Designing a minibinder against a Cyclophyllidea peptidylprolyl isomerase

A surface built from strands and glycine-rich loops poses an awkward chemical problem. Its exposed backbone and charged side chains are already well served by water, and a binder has to replace that water while also fitting the greasy patches between them. Such was the site on this peptidylprolyl isomerase from Cyclophyllidea. All structures and binding effects described here came from computational prediction, with none measured in a laboratory.

Target sequence: MLLTLAVGLVCVAGLNAEKLKEVEVEILGVPCRKFVQKGDYVHVFYVGRLYESKKQFDSNVGGEPIRITVGGGQVIAGWEEGLVGTCEGERRRLRIPSSMGYGARGYGDLIPPDSDLEFDIEVVRIDKRKEEF

Starting binder, 73 residues: DEKFEIEEGEDYIRVNGFYENEDGEKMSRMSFAFNKKIFTYETLLDAYDQFYDKMSEEEREKYEKLLEKYANQ

Computed backbone of the complex, before any changes:
Amino acid sequence: MLLTLAVGLVCVAGLNAEKLKEVEVEILGVPCRKFVQKGDYVHVFYVGRLYESKKQFDSNVGGEPIRITVGGGQVIAGWEEGLVGTCEGERRRLRIPSSMGYGARGYGDLIPPDSDLEFDIEVVRIDKRKEEF
Amino acid sequence: DEKFEIEEGEDYIRVNGFYENEDGEKMSRMSFAFNKKIFTYETLLDAYDQFYDKMSEEEREKYEKLLEKYANQ
């Protein structure tokens, strides 16, 4: 009585799937004057966690930001999708399905197979790509 | 300091920097995942600037073999 009824009644608005199907973006906002476009260089601090356990597996906080060419194929697909439109100075939380991350294979002991990911990112600088003919 | 692992898979080339935390757990830092359908020699080369000085000679040689492999694309 306790277990089944309580669980059934508590599953309300979220209907949260335990597994993600697509990238979900939560903006931890600032006013936006300058935003990420494909081709831009972005300088990023991040913390990466396994979505289900929240165990941290990756971070550059405490060091230097990484520089990424957006659309340059230097990061997992979930980042490519989640960075576009991010404002300079903005913090975002990206929830990334395993298919756009490390997939069914995972990565050694660090990322189990079929792991959904969660990243907190901060875009600290955007260097706009110069347009030419 | 950091140790770099370079893994060339079917869909991605992964470059991961690692260190050990206080509890002896392996932690990642400076991670790149080069999508084989998108990256160019230029983006592979440009990323190298960020970890060249942190890499060992052996790690540099391994990355430079990747650069040679993809230089004609």

In the starting model, the binder's third strand formed backbone hydrogen bonds with target Phe57 and Ser59 at one end and Gly73 to Val75 at the other. Its first two strands faced the target loop around Tyr107, and its first helix reached target Arg67. Each new design was compared with the template, meaning the best design up to that point. All substitutions were in the binder.

The first design, E7Q+F34R, ranked far worse and could not be placed reliably on the target. Binder Glu7, in the first strand, had formed a salt bridge with target Arg105, while Phe34, in the third, had rested against target Gln74. Removing an acid and putting a charge in place of a ring could each have been costly.

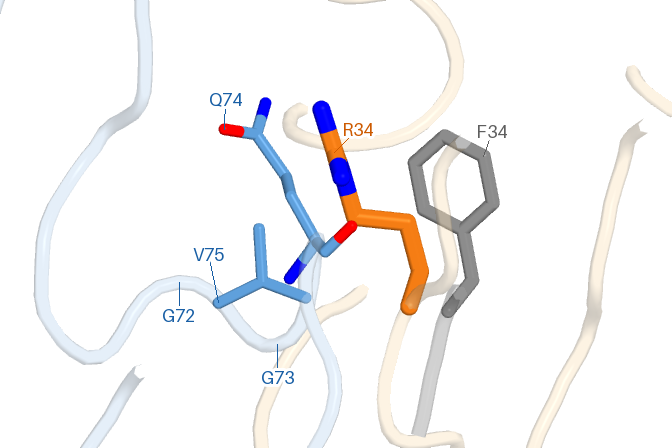
F34R overlaid on the template's pose near target Gly72 to Val75, with the old side chain gray, the new one orange and target residues blue. Only one of the repeated predictions is pictured each time, with dashes for its possible hydrogen bonds; only those that persist from model to model count as bonds in the text.

M27Y+S31D+F39Y also ranked much lower, with no dependable binding pose. Binder Met27 had lain against target Gln56, and the loop residue Phe39 against target Gly73. Ser31, in the third strand, had hydrogen-bonded to target Asp58, so aspartate there may have set two negative charges side by side, although the two tyrosines could share the blame.

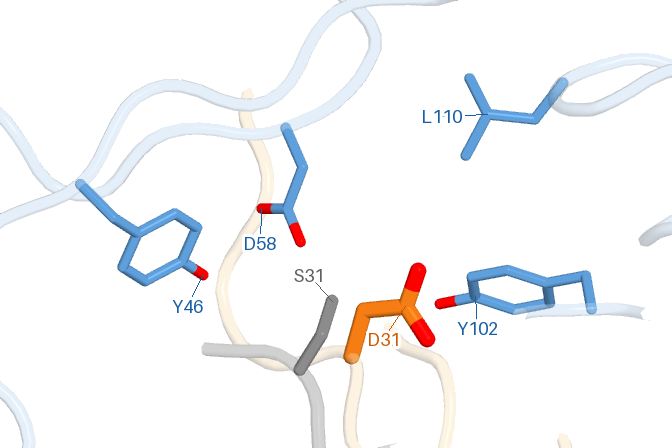
S31D overlaid on the template's pose, with target Tyr46, Asp58, Tyr102 and Leu110.

S28Y+N35T was predicted to impair binding severely, and its position on the target was uncertain. These substitutions struck both ends of the third strand. Binder Ser28 had paired with the backbone of target Phe57 and Ser59 and hydrogen-bonded to Asp58, while Asn35 had paired with the backbone of target Gly73. Side chains can disturb such bonds indirectly, perhaps here through tyrosine's bulk or threonine's branching.

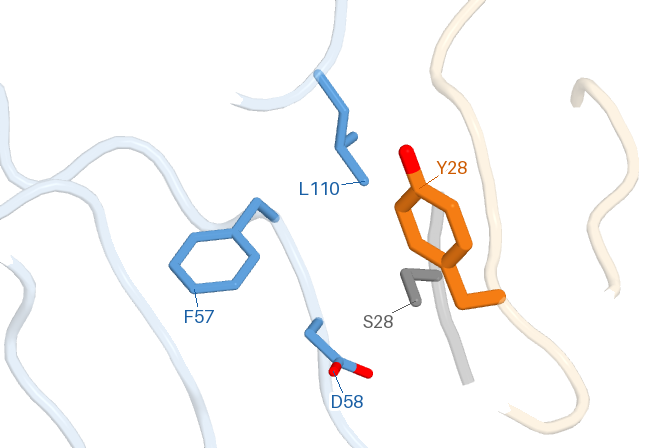
S28Y overlaid on the template's pose beside target Phe57, Asp58 and Leu110.

S28R+A47L ranked far lower too, again without a credible pose. Arginine might seem a natural partner for target Asp58, but like tyrosine it is much larger than the serine that had nestled there. Binder Ala47, in the first helix, had only grazed target Gln74, and leucine added bulk there as well. Crowding at either position was plausible.

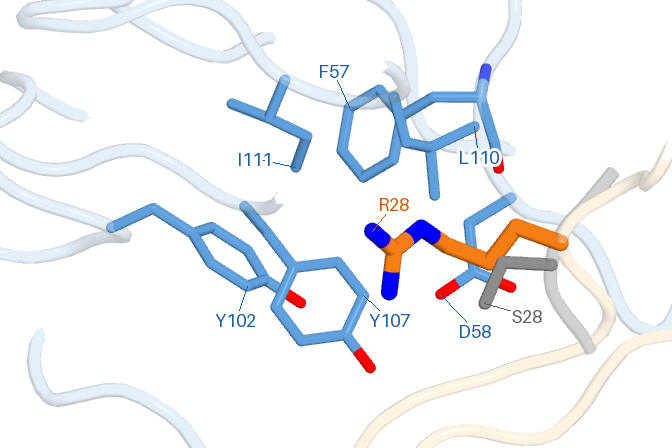
S28R overlaid on the template's pose among target Phe57, Asp58, Tyr102, Tyr107, Leu110 and Ile111.

S31R+A33L was expected to be a weaker binder. Arg31 did form a salt bridge with target Asp58 and leaned on Tyr107. However, Leu33 kept only the backbone bond to target Gln74, losing alanine's contacts with Val75 and Ile76. Binder Ser28 also lost its pairing with target Phe57, and binder Arg14 sat close to the like-charged target Arg105. The new salt bridge apparently could not make up for a loosened strand.

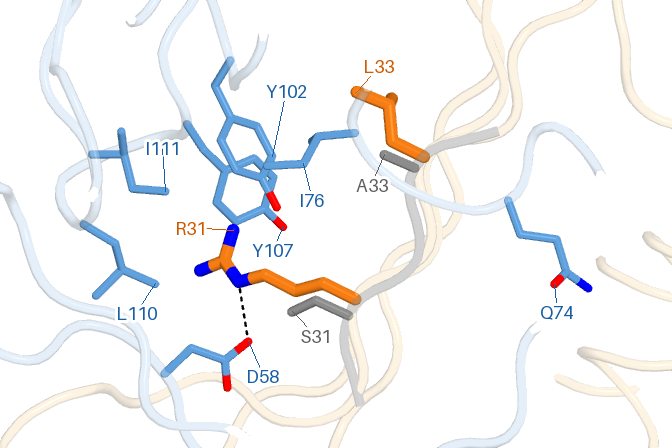
A33L and S31R with target Asp58, Gln74, Ile76, Tyr102, Tyr107, Leu110 and Ile111.

F18I+Y52K ranked better and became the template. In the binder's second strand, Phe18 had touched target Tyr107 and Leu110, whereas the smaller Ile18 merely brushed Leu110. Helix position 52 had no lasting contact with the target as either tyrosine or lysine, and binder Asp46 lost a backbone hydrogen bond to target Arg67. The contacts did not explain the gain.

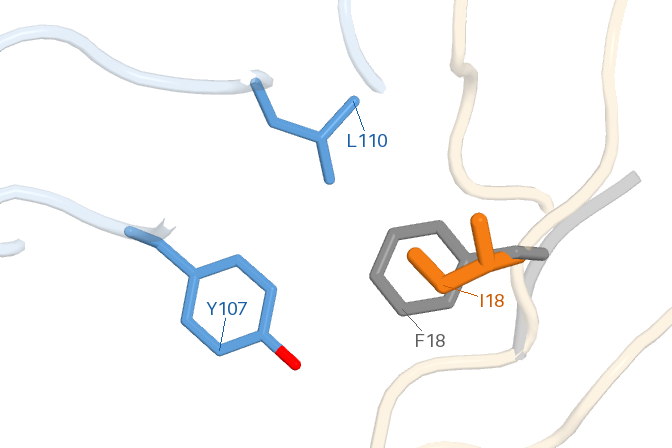
F18I beside target Tyr107 and Leu110.

With M30I+F32Y, the design ranked far below the new template and had no trustworthy pose. In the third strand, binder Met30 had lain against target Ile66, and Phe32 against target Gln74. Isoleucine branches next to the backbone, and tyrosine adds a hydroxyl that needs a partner if buried. Either might have fitted poorly in this closely packed stretch.

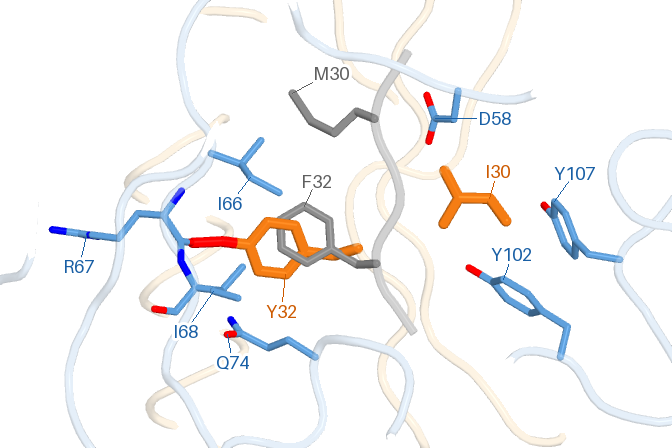
F32Y and M30I with target Asp58, Ile66, Arg67, Ile68, Gln74, Tyr102 and Tyr107.

F32Q+F34Y was likewise predicted to be very harmful, leaving the binding mode unresolved. Both binder phenylalanines had rested on target Gln74, and both replacements were more polar. Together with the earlier changes at these positions, this suggested that the surroundings of Gln74 favored nonpolar side chains, even though glutamine itself is polar.

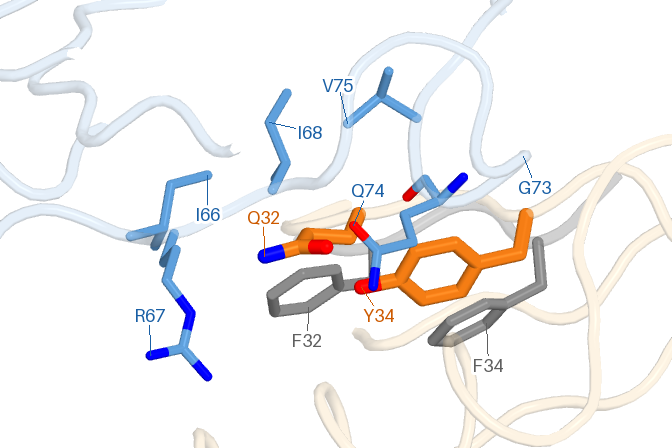
F32Q and F34Y overlaid on the template's pose, with target Ile66 to Ile68 and Gly73 to Val75.

M30G+A33F was predicted to improve binding, and both substitutions were carried forward. Binder Gly30 gave up methionine's contact with target Ile66, but its backbone hydrogen-bonded to target Asp58 and Ser59. Phe33 kept the backbone pairing with target Gln74 and Val75 and lay against Ile76 and Tyr102, while binder Arg14 lost its own contact with Tyr102. Binder Glu25 also gained a salt bridge to target Lys55. Glycine may have let the strand settle closer while the ring filled a hydrophobic space, but neither was tested alone.

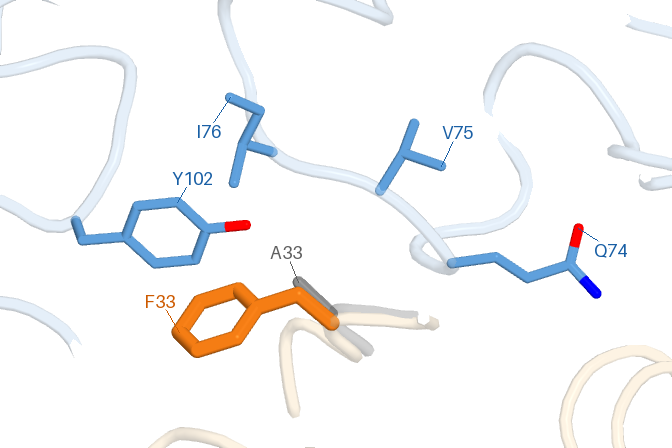
A33F with target Gln74, Val75, Ile76 and Tyr102.

E25Y+F39N ranked much worse, and no reliable complex emerged. It removed the acid that had just paired with target Lys55 and replaced the binder ring covering target Gly73 with a small amide. Glycine leaves a flat patch of backbone that suits a nonpolar ring, which could explain why both designs with a more polar residue at 39 fared poorly.

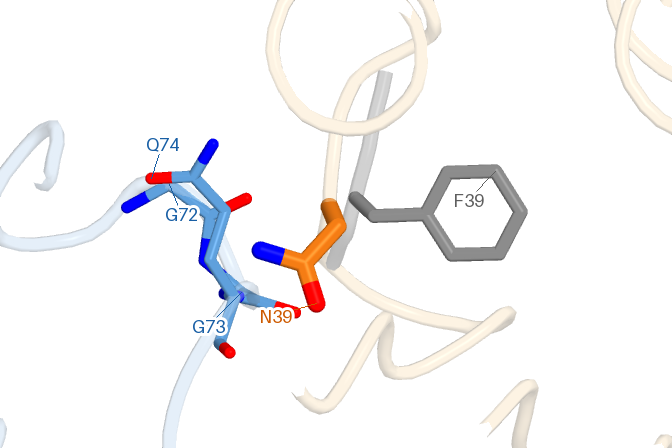
F39N overlaid on the template's pose near target Gly72, Gly73 and Gln74.

I18L+D46L was expected to be a much weaker binder. Position 18 changed little, going from no persistent contact to a glancing one with target Tyr107. In the first helix, however, Leu46 lost aspartate's salt bridge to target Arg67 and only skimmed Tyr41, Thr69 and Gln74. That lost charge pair seemed the likelier cause.

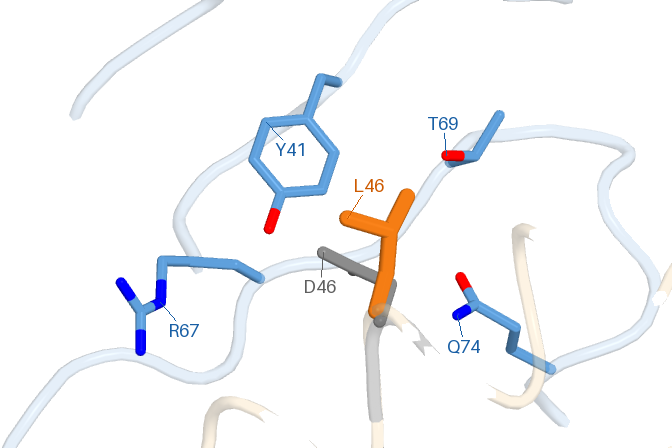
D46L with target Tyr41, Arg67, Thr69 and Gln74.

S31V+F33V ranked far lower. Binder Val33 retained the same target partners as phenylalanine, though with less surface to offer. Val31 touched target Tyr46 and Trp79, but lost serine's hydrogen bond to Asp58 and its backbone bond to Tyr46, which binder Gly30 took up. The binder also lost contacts with target Lys55, Ser59 and Gly73. Trading a hydroxyl for a methyl beside a carboxylate was probably unfavorable, although the smaller residue at 33 may have contributed.

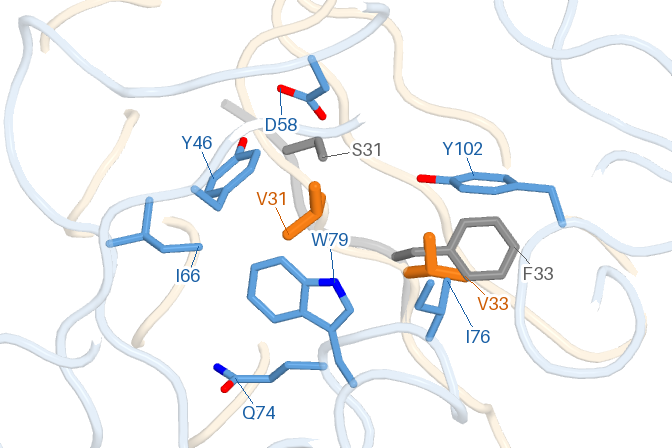
F33V and S31V with target Tyr46, Asp58, Ile66, Gln74, Ile76, Trp79 and Tyr102.

E5D+N16A+D23N ranked higher and became the template. In the binder's first strand, Asp5 hydrogen-bonded to target Tyr107, which Glu5 had by then stopped contacting consistently. Ala16, on the neighboring strand, gave up asparagine's hydrogen bond to that tyrosine but still lay against it. Loop position 23 had no regular target partner before or after. Binder Arg14 gained a hydrogen bond to the backbone of target Gly106, and binder Lys26 a salt bridge to target Asp109, while Gly30 lost its bond to target Ser59. The shorter side chains may together have let this target loop sit more snugly.

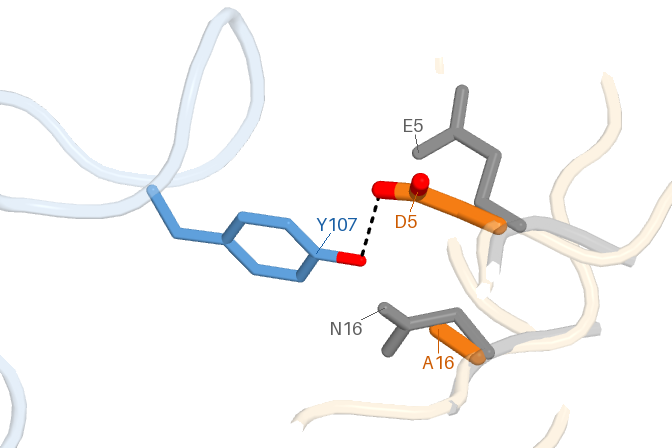
N16A and E5D around target Tyr107.

F34L+E42R was predicted to be harmless, ranking about level with the template, which was kept. Binder Leu34 rested on target Gln74 as phenylalanine had, suggesting that nonpolar character mattered more there than aromaticity. In the first helix, Arg42 lost glutamate's hydrogen bond to target Tyr41. New contacts from binder Thr43 to target Thr69 and binder Asp46 to target Gln74 may have compensated.

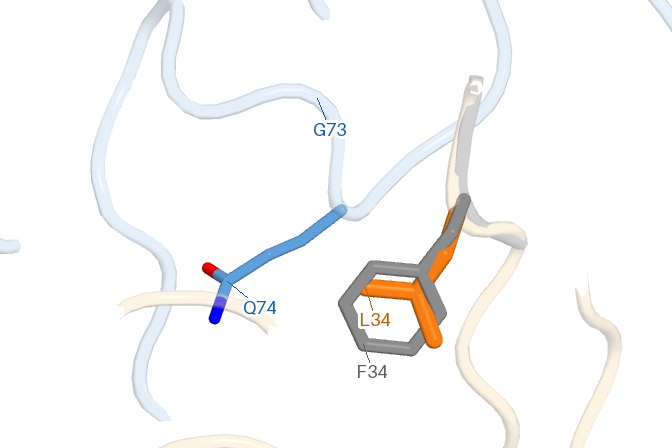
F34L beside target Gly73 and Gln74.

D11Q+E42Q+D46K ranked worse. The binder loop residue Asp11 had only a faint contact with target Arg105, which glutamine did not maintain, and Gln42 lost the bond to target Tyr41. Lys46 lay against Tyr41 in place of the salt bridge to target Arg67. Since the previous design had tolerated losing Glu42, the charge reversal at 46 was the main suspect.

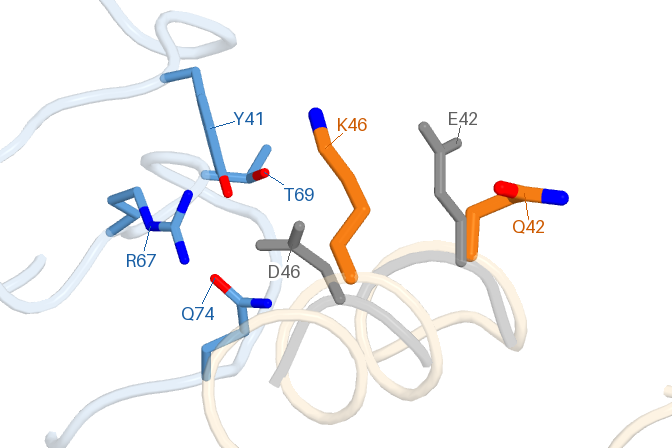
D46K and E42Q with target Tyr41, Arg67, Thr69 and Gln74.

M27F+N35L was predicted to weaken binding greatly, and its pose could not be established. Binder Met27 had lain along target Gln56, and Asn35 had paired with the backbone of target Gly73. A rigid ring may not follow the surface as methionine does, and leucine adopts some backbone shapes less readily than asparagine. Each position had now featured in two such setbacks, though never in isolation.

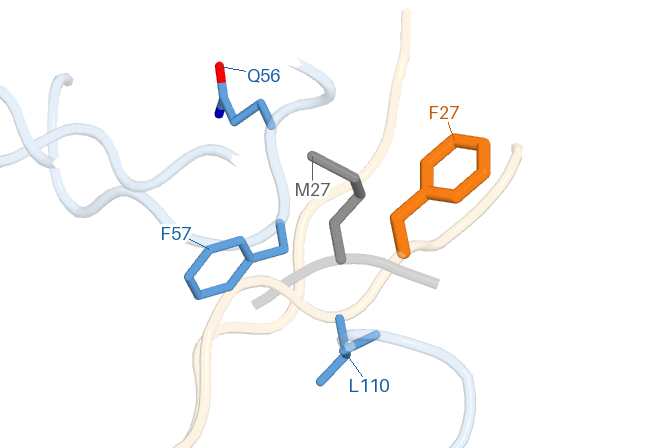
M27F overlaid on the template's pose near target Gln56, Phe57 and Leu110.

I38S+T43Y ranked lower. In the binder loop, Ser38 scarcely reached target Gly72 and Gly73, which isoleucine had covered. In the helix, Tyr43 added contact with target Thr69 and kept its backbone bond to Gln74, but lost threonine's hydrogen bond to the Gly72 backbone. Binder Glu42 also let go of target Tyr41, while Asp46 gained a bond to Gln74. Both substitutions plausibly loosened the hold on the glycine loop.

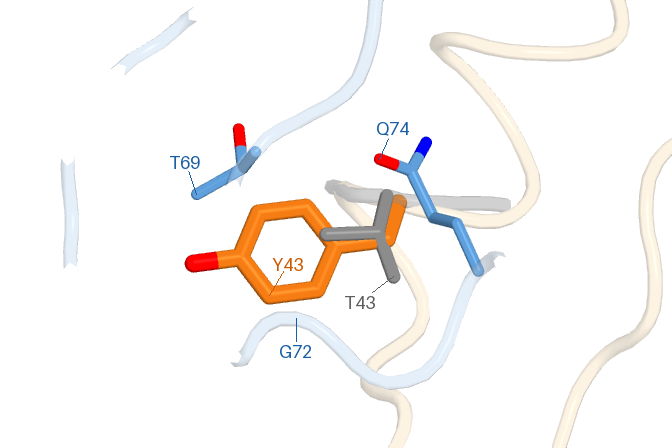
T43Y with target Thr69, Gly72 and Gln74.

The best design overall was therefore the thirteenth, which carried E5D+N16A+F18I+D23N+M30G+A33F+Y52K. It ranked far better than the starting binder, and its interface was predicted with confidence.

Final sequence: DEKFDIEEGEDYIRVAGIYENENGEKMSRGSFFFNKKIFTYETLLDAYDQFKDKMSEEEREKYEKLLEKYANQ

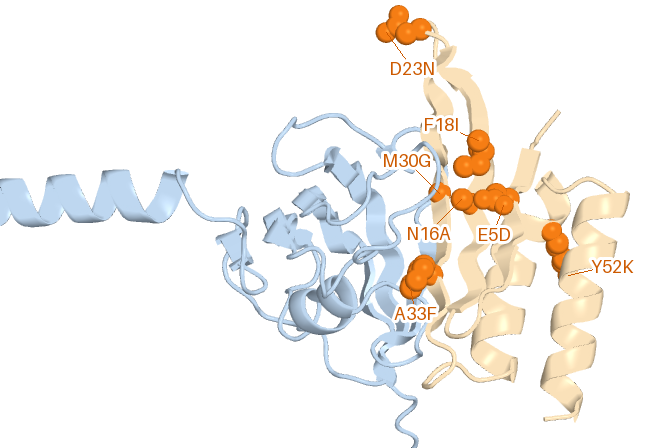
The whole final complex, with the target pale blue, the binder pale orange and side chains that differ from the start as orange spheres.

Because substitutions always came in groups, the preferences at single positions remained inferences. The predictions favored a binder whose third strand paired with the target backbone at Phe57 and Ser59 and at Gly73 to Val75. Around target Asp58, they favored small binder residues: serines at 28 and 31 to offer hydrogen bonds, and glycine at 30. Binder Phe33 suited target Ile76 and Tyr102, while Phe32 and either phenylalanine or leucine at 34 suited target Gln74.

At the edges, the predictions favored covering the target's glycine loop with binder Ile38, Phe39 and Thr43, pairing binder Asp46 with target Arg67, and meeting target Tyr107 with the short Asp5 and Ala16. Binder Met27 and Asn35 were best left alone. The changes they argued against were bulk at 28, loss of the serine at 31, more polar side chains at 32, 34, 38 or 39, and removal of the acid at 46.